# Designing an antibody Fv against a DUF1918 protein

The target, a DUF1918 domain-containing protein from Actinomycetes, poses a mixed chemical problem. Its site combines loops rich in proline and glycine, strands bearing hydrophobic side chains, and scattered charges. A binder has to cover the nonpolar surface while leaving polar groups with partners or access to water.

Target sequence: MKAQPGDWLIVERGDVDHHARRGRIEEVRGPDGTPPFVVQWSDSDHTVLVAPGPDAHVLTEAEATKSR

Starting Fv: VH: QVQLVQSGAEVKKPGASVKVSCKASGYTFTNSFINWVRQAPGQGLEWMGLIYPAYGYTNYAQKLQGRVTMTTDTSTSTAYMELRSLRSDDTAVYYCARGGFTPYSDYWGQGTLVTVSS VL: DIQMTQSPSSLSASVGDRVTITCKASQNIRNILGWYQQKPGKAPKRLIYSADYLDSGVPSRFSGSGSGTEFTLTISNLQPEDFATYYCQQVYSTDFTFGQGTKLEIK

Folding the sequences together gives this model.
Amino acid sequence: MKAQPGDWLIVERGDVDHHARRGRIEEVRGPDGTPPFVVQWSDSDHTVLVAPGPDAHVLTEAEATKSR
Amino acid sequence: QVQLVQSGAEVKKPGASVKVSCKASGYTFTNSFINWVRQAPGQGLEWMGLIYPAYGYTNYAQKLQGRVTMTTDTSTSTAYMELRSLRSDDTAVYYCARGGFTPYSDYWGQGTLVTVSS
Amino acid sequence: DIQMTQSPSSLSASVGDRVTITCKASQNIRNILGWYQQKPGKAPKRLIYSADYLDSGVPSRFSGSGSGTEFTLTISNLQPEDFATYYCQQVYSTDFTFGQGTKLEIK
């Protein structure tokens, strides 16, 4: 998976209510756009470095805007 | 259950190297941060670095740059930490710890005592 | 490099007391801080992540607060099993430093 700052990380089972968790990717710490990512969650003011697994995917800013 | 089982205690002389292993089970090894943390006798915790196996991403504590290497073998779900050019103040208990999705260490190995003495 | 300074370095308290341990960061780390408990001869145990999120199975008498540069761990209704050393750790930067620790002794 690859991303750039401003993209969105979607974690499909991110909470107890089975809703996808969304976070804005602030930084990409891996080479060539690869994880890990620094993510600010949309449902809190928390920011954290994350190791995304198979339950996660990246949306570009354009893709995330379409889903609104 | 998540388990991290580390290799046994080691006695080394100054100038040697040590490689500590950490075998993980009970979770998806590749999609999880693994931290290495050491503790000298009677002292506090010192973060040494982390590895993210899925992408081979490593990040080492600044003071250990050039002396430490962290690797994994994904076929055996095993993490390794190698510390080179040992000196007496490297005597410590060395822990591996799972971060999981984030780098906050939630499961810890039992620790490996490394003694460096002349 | 972000330095984490804990205070006090040690304290003694009685069963039933409320105690507060402080952790100060040398720069703003938002809320990206964890608290750990360590008993002698044992590996550390995570208590709190993201400054104030209590880990599963940790008694509710433990709480965390703070953001920016100053953080606190509060233990209410202190119990004999709370005798331990407590560490904060920032995971905000690229060098995930621990505080020097606070030893809590129960009278």

All structures and outcomes here come from computation, not from experiment. H: and L: mark the binder's heavy and light chains, and residues without a prefix belong to the target. Numbering is sequential along each chain and follows no antibody scheme. The starting Fv is the first running best.

1. Problem: L:Asp52, in CDR-L2, only grazes the target's His46. What is the expected binding outcome of L:Asp52Asn relative to the running best? Solution: Likely comparable, so the change is not kept. The amide grazes His46 too, which suggests that the charge at this peripheral position matters little.

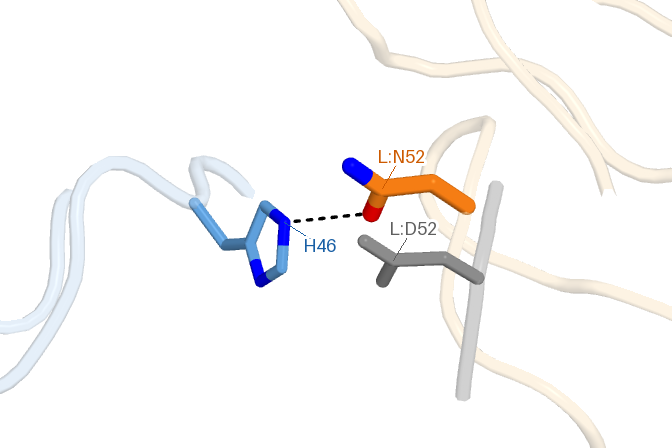
L:Asp52Asn beside His46, with the old side chain gray, the new one orange and target residues blue. Here and below, any dashes link polar atoms that lie close in one sampled model; a bond that most other predictions lack is treated as absent in the text.

2. Problem: L:Thr94, in CDR-L3, lightly touches Arg29. Would L:Thr94Trp be worth keeping? Solution: No, predicted binding declines sharply. The tryptophan hydrogen-bonds to the Arg29 backbone and rests on Pro36, but L:Ser93 loses its backbone hydrogen bond to Arg29 and H:Tyr55 loses its packing against Thr34. Making room for the indole probably shifts the wider interface.

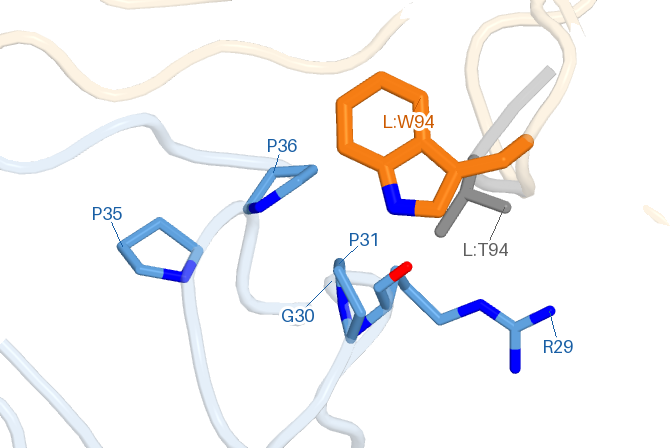
L:Thr94Trp near Arg29, Gly30 and Pro36, with the old binder laid onto the new pose.

3. Problem: H:Phe101, in CDR-H3, lies against Trp41, Val50, Ala51 and Pro52, and its backbone hydrogen-bonds to that of Ala51. L:Ile32, in CDR-L1, contacts Thr47, while L:Tyr53, in CDR-L2, leans on His46 and hydrogen-bonds to it. What is the joint impact of H:Phe101Pro, L:Ile32Gly and L:Tyr53Asp? Solution: Positive, by prediction, and this mutant becomes the running best. H:Pro101 keeps only the backbone bond, L:Gly32 makes no lasting contact, and L:Asp53 just brushes His46. However, L:Phe96 now meets Leu49. Smaller side chains may let the light chain settle differently, though this mutant alone cannot show which change helps.

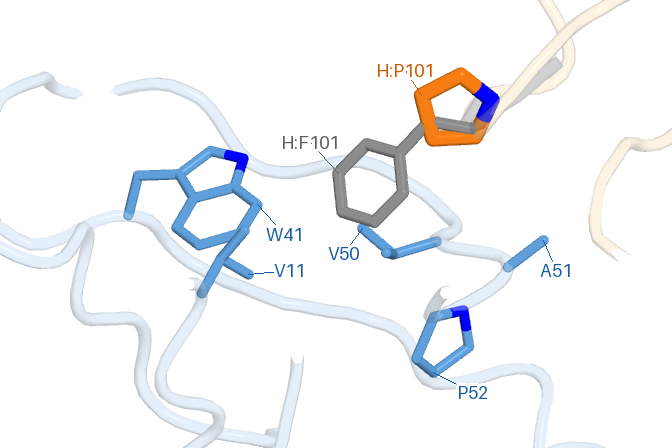
H:Phe101Pro among Val11, Trp41, Val50, Ala51 and Pro52.

4. Problem: H:Pro101 holds the target only through its backbone bond to Ala51. Is the reversal H:Pro101Phe any cause for worry? Solution: No, it is expected to enhance binding, and it joins the two light-chain changes in the running best. The ring again covers Trp41, Val50, Ala51 and Pro52, probably helping by burying this hydrophobic patch. The previous mutant apparently improves despite its proline.

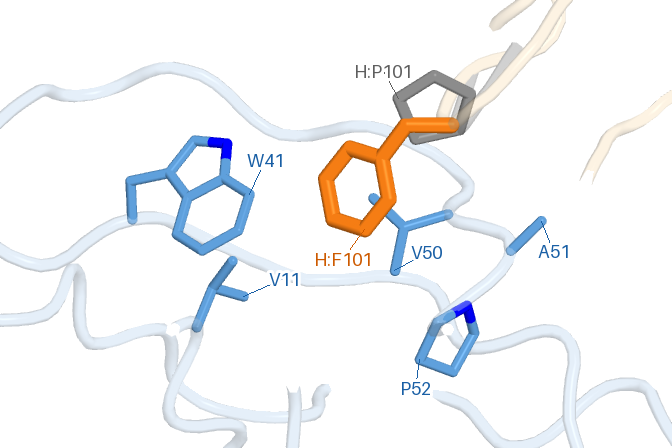
H:Pro101Phe among Val11, Trp41, Val50, Ala51 and Pro52.

5. Problem: H:Tyr57, in CDR-H2, lies across Arg29, Gly30 and Pro36. Would I regret ordering H:Tyr57Leu? Solution: Probably; predicted binding is far worse, and the tyrosine stays. No reliable pose emerges, so contacts cannot explain the loss. A branched side chain may be a poor substitute for a flat ring on these loops.

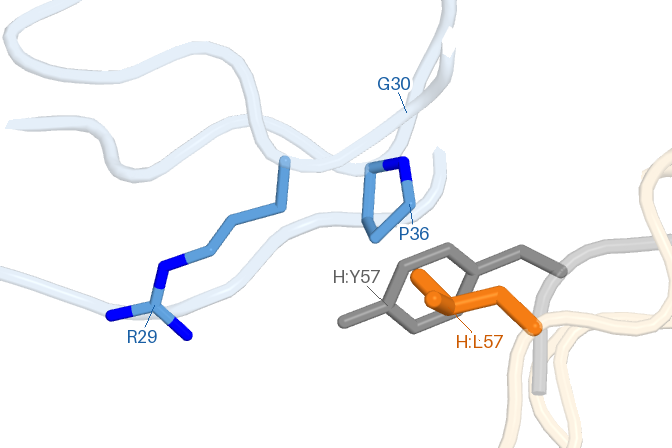
H:Tyr57Leu with Arg29, Gly30 and Pro36.

6. Problem: H:Tyr55, also in CDR-H2, rests on Thr34 and Pro35 and hydrogen-bonds to the Met1 backbone. Does H:Tyr55Phe reduce binding? Solution: Yes, modelled binding falls, and the change is dropped. Phenylalanine preserves the packing but lacks the hydroxyl, so the missing bond to Met1 is the likely cost.

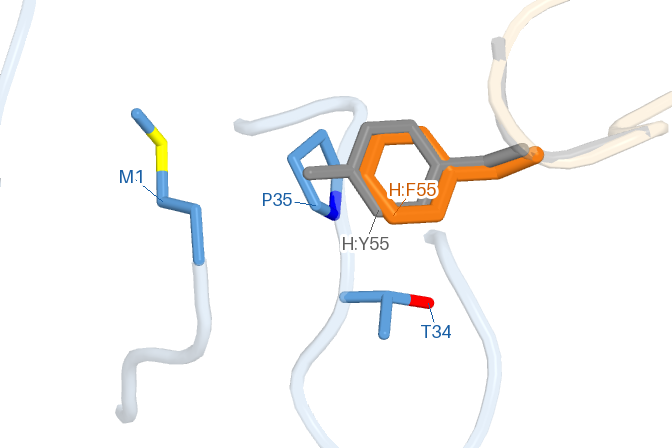
H:Tyr55Phe with Met1, Thr34 and Pro35.

7. Problem: H:Asn31, in CDR-H1, sits against Gly53. How is H:Asn31Ala expected to compare with the running best? Solution: Predicted binding is similar, and the running best stands. Alanine only skims the stretch from Ala51 to Pro54, suggesting that the asparagine's contact contributes little.

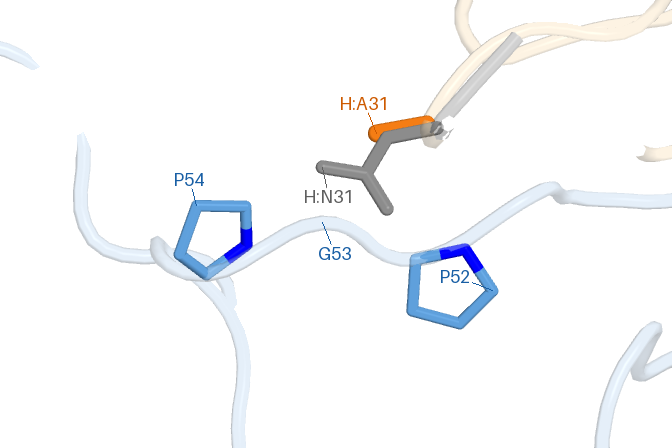
H:Asn31Ala with Pro52, Gly53 and Pro54.

8. Problem: L:Asp53 scarcely reaches His46. Would the reversal L:Asp53Tyr be worth keeping? Solution: Not especially; predicted binding barely changes, and the aspartate stays. Tyrosine regains its packing and hydrogen bond with His46, to no evident benefit. This mutant differs from the start only by L:Ile32Gly, so the earlier gain traces to that change, perhaps because it relieves crowding near Thr47.

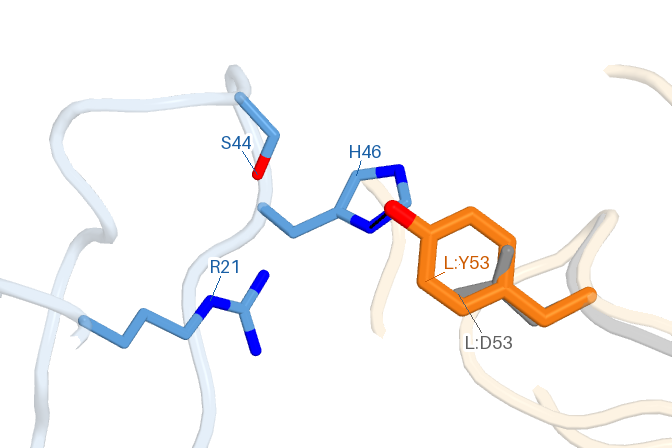
L:Asp53Tyr with Arg21, Ser44 and His46.

9. Problem: H:Tyr104, in CDR-H3, makes only glancing contact with Val48 in the running best. How would you describe the impact of H:Tyr104Arg? Solution: Strongly negative, by prediction, so it is discarded. The mutant cannot be placed confidently on the target, and so slight a contact does not explain the loss. The tyrosine may support the loop's shape, or a positive charge may be poorly tolerated here.

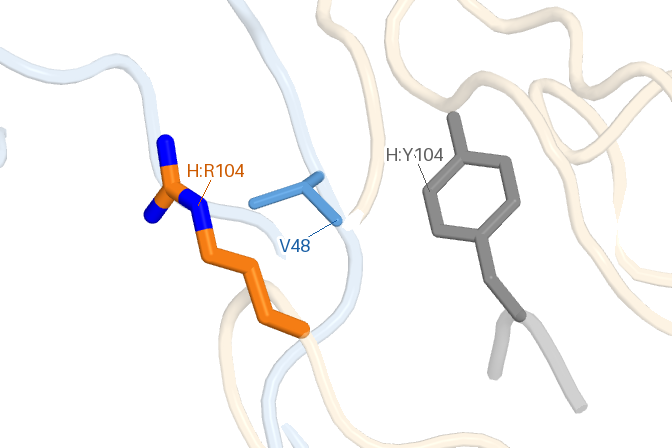
H:Tyr104Arg near Val48, with the mutant laid onto the earlier design's pose.

10. Problem: H:Phe101 covers Trp41, Val50, Ala51 and Pro52. Should I be concerned about H:Phe101Ile? Solution: Yes, binding is predicted to worsen, and phenylalanine stays. Like proline, isoleucine keeps the backbone bond to Ala51 but loses the packing. Hydrophobicity alone seems insufficient without the ring's reach and shape.

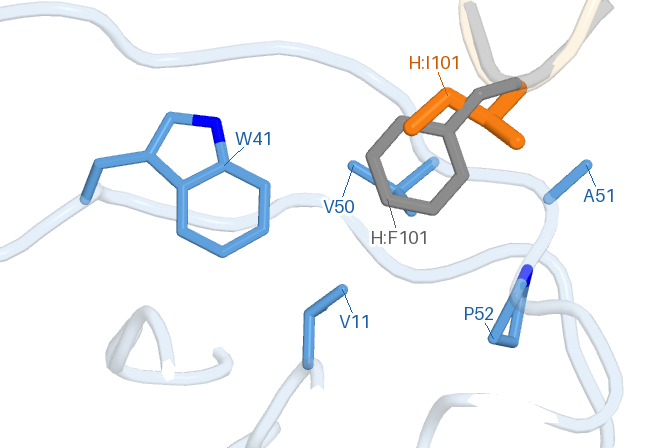
H:Phe101Ile among Val11, Trp41, Val50, Ala51 and Pro52.

11. Problem: H:Tyr57 spans Arg29, Gly30 and Pro36. Is H:Tyr57His something I would regret ordering? Solution: Probably; computed binding is much worse, and the change is not kept. Histidine contacts Gly30, Pro31 and Pro36 and hydrogen-bonds to Thr34 and the Pro35 backbone, but it no longer lies against Arg29. Taken with the leucine result, this suggests that the larger tyrosine ring provides a fit that new hydrogen bonds do not replace.

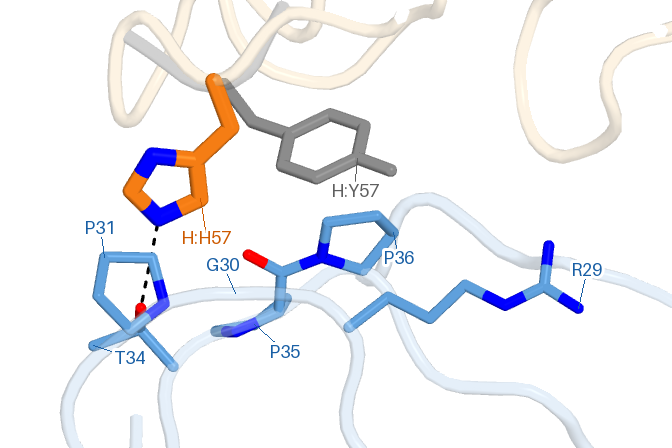
H:Tyr57His with Arg29, Gly30, Pro31, Thr34, Pro35 and Pro36.

12. Problem: H:Phe33, in CDR-H1, nestles among Pro36, Leu49, Val50 and Ala51. Does H:Phe33Trp reduce binding? Solution: Yes, the predicted loss is large, and phenylalanine stays. There is no trustworthy pose to inspect, but the indole may be too big for a space that the phenyl ring already fills.

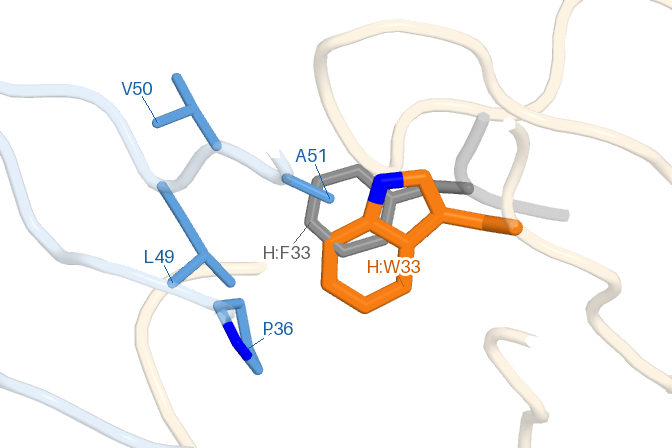
H:Phe33Trp with Pro36, Leu49, Val50 and Ala51.

13. Problem: H:Asn31 touches Gly53. What binding outcome is expected for H:Asn31Tyr relative to the running best? Solution: Predicted binding improves, making this the new running best. The tyrosine extends over Gly53 and Pro54, although H:Phe101 loses its packing against Pro52. Glycine and proline offer good surfaces for an aromatic face, which may explain why tyrosine helps where alanine makes little difference.

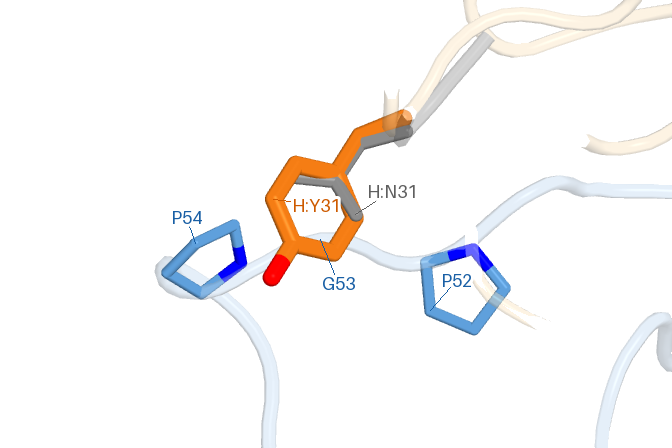
H:Asn31Tyr with Pro52, Gly53 and Pro54.

14. Problem: L:Tyr92, in CDR-L3, hydrogen-bonds to Arg29 through its own backbone. If L:Tyr92Leu were adopted, would it be worth keeping? Solution: Not especially; modelled binding hardly moves, and the tyrosine stays. Leucine makes the same backbone bond, which probably explains the tolerance.

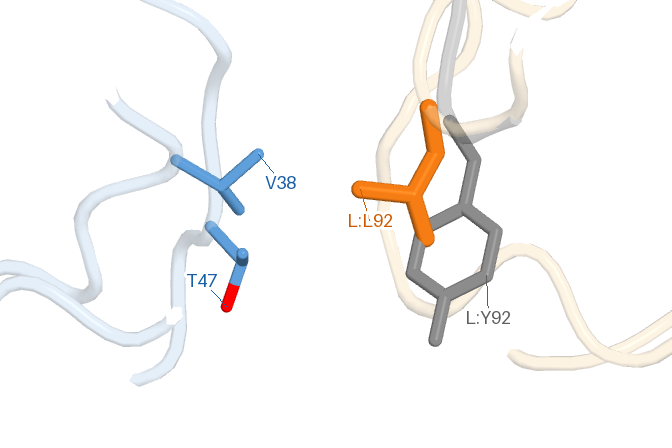
L:Tyr92Leu with Val38 and Thr47.

15. Problem: H:Tyr31 covers Gly53 and Pro54. H:Tyr52, in CDR-H2, contacts Pro35, Pro36, Ala51 and Pro52 and hydrogen-bonds to the Pro52 backbone, while H:Gly100, in CDR-H3, brushes Ala51. What is the combined impact of H:Tyr31Arg, H:Tyr52Phe and H:Gly100Tyr? Solution: Negative, by prediction, so none is kept. H:Arg31 touches Pro54 and forms a salt bridge with Asp55, H:Phe52 keeps the packing without the hydrogen bond, and H:Tyr100 finds no stable target contact. H:Phe101 regains Pro52, but L:Tyr92 and L:Ser93 lose their backbone bonds to Arg29. The lost bonds may outweigh the salt bridge, though no single change can be blamed.

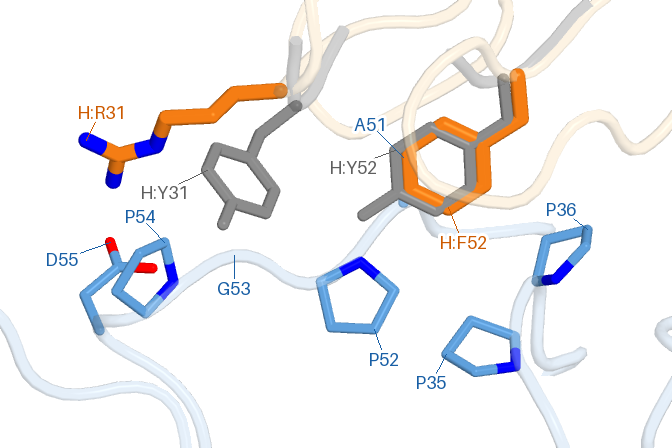
H:Tyr52Phe and H:Tyr31Arg with Pro35, Pro36 and the stretch from Ala51 to Asp55.

The overall best is mutant 13, which carries H:Asn31Tyr, L:Ile32Gly and L:Tyr53Asp. Its interface is modelled with confidence, and it is predicted to bind far better than the start.

Final Fv: VH: QVQLVQSGAEVKKPGASVKVSCKASGYTFTYSFINWVRQAPGQGLEWMGLIYPAYGYTNYAQKLQGRVTMTTDTSTSTAYMELRSLRSDDTAVYYCARGGFTPYSDYWGQGTLVTVSS VL: DIQMTQSPSSLSASVGDRVTITCKASQNIRNGLGWYQQKPGKAPKRLIYSADDLDSGVPSRFSGSGSGTEFTLTISNLQPEDFATYYCQQVYSTDFTFGQGTKLEIK

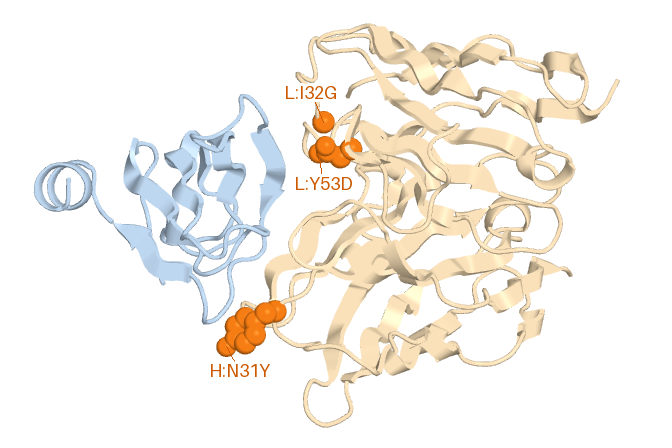
The final complex, with the target pale blue, the binder pale orange and side chains that differ from the start as orange spheres.

The predictions favor a binder that lays heavy-chain aromatic rings over the target's loops and hydrophobic strands. Phenylalanine suits H:33, between Pro36 and Leu49, and H:101, against Trp41 and Val50. Tyrosine suits H:31 over Gly53 and Pro54, H:57 against Arg29, and H:55, where its hydroxyl reaches the Met1 backbone. H:Tyr104 is worth retaining despite little direct contact. So, probably, is H:Tyr52, although it is never changed alone.

On the light chain, the predictions favor glycine over isoleucine at L:32, and they accept the alternatives tried at L:52, L:53 and L:92. The best model also pairs L:Arg30 with Glu26, L:Asn31 with His46, L:Phe96 with Leu49 and the CDR-L3 backbone with Arg29. The changes to avoid are tryptophan at H:33 or L:94, arginine at H:104, leucine or histidine at H:57, proline or isoleucine at H:101, and removal of the hydroxyl at H:55.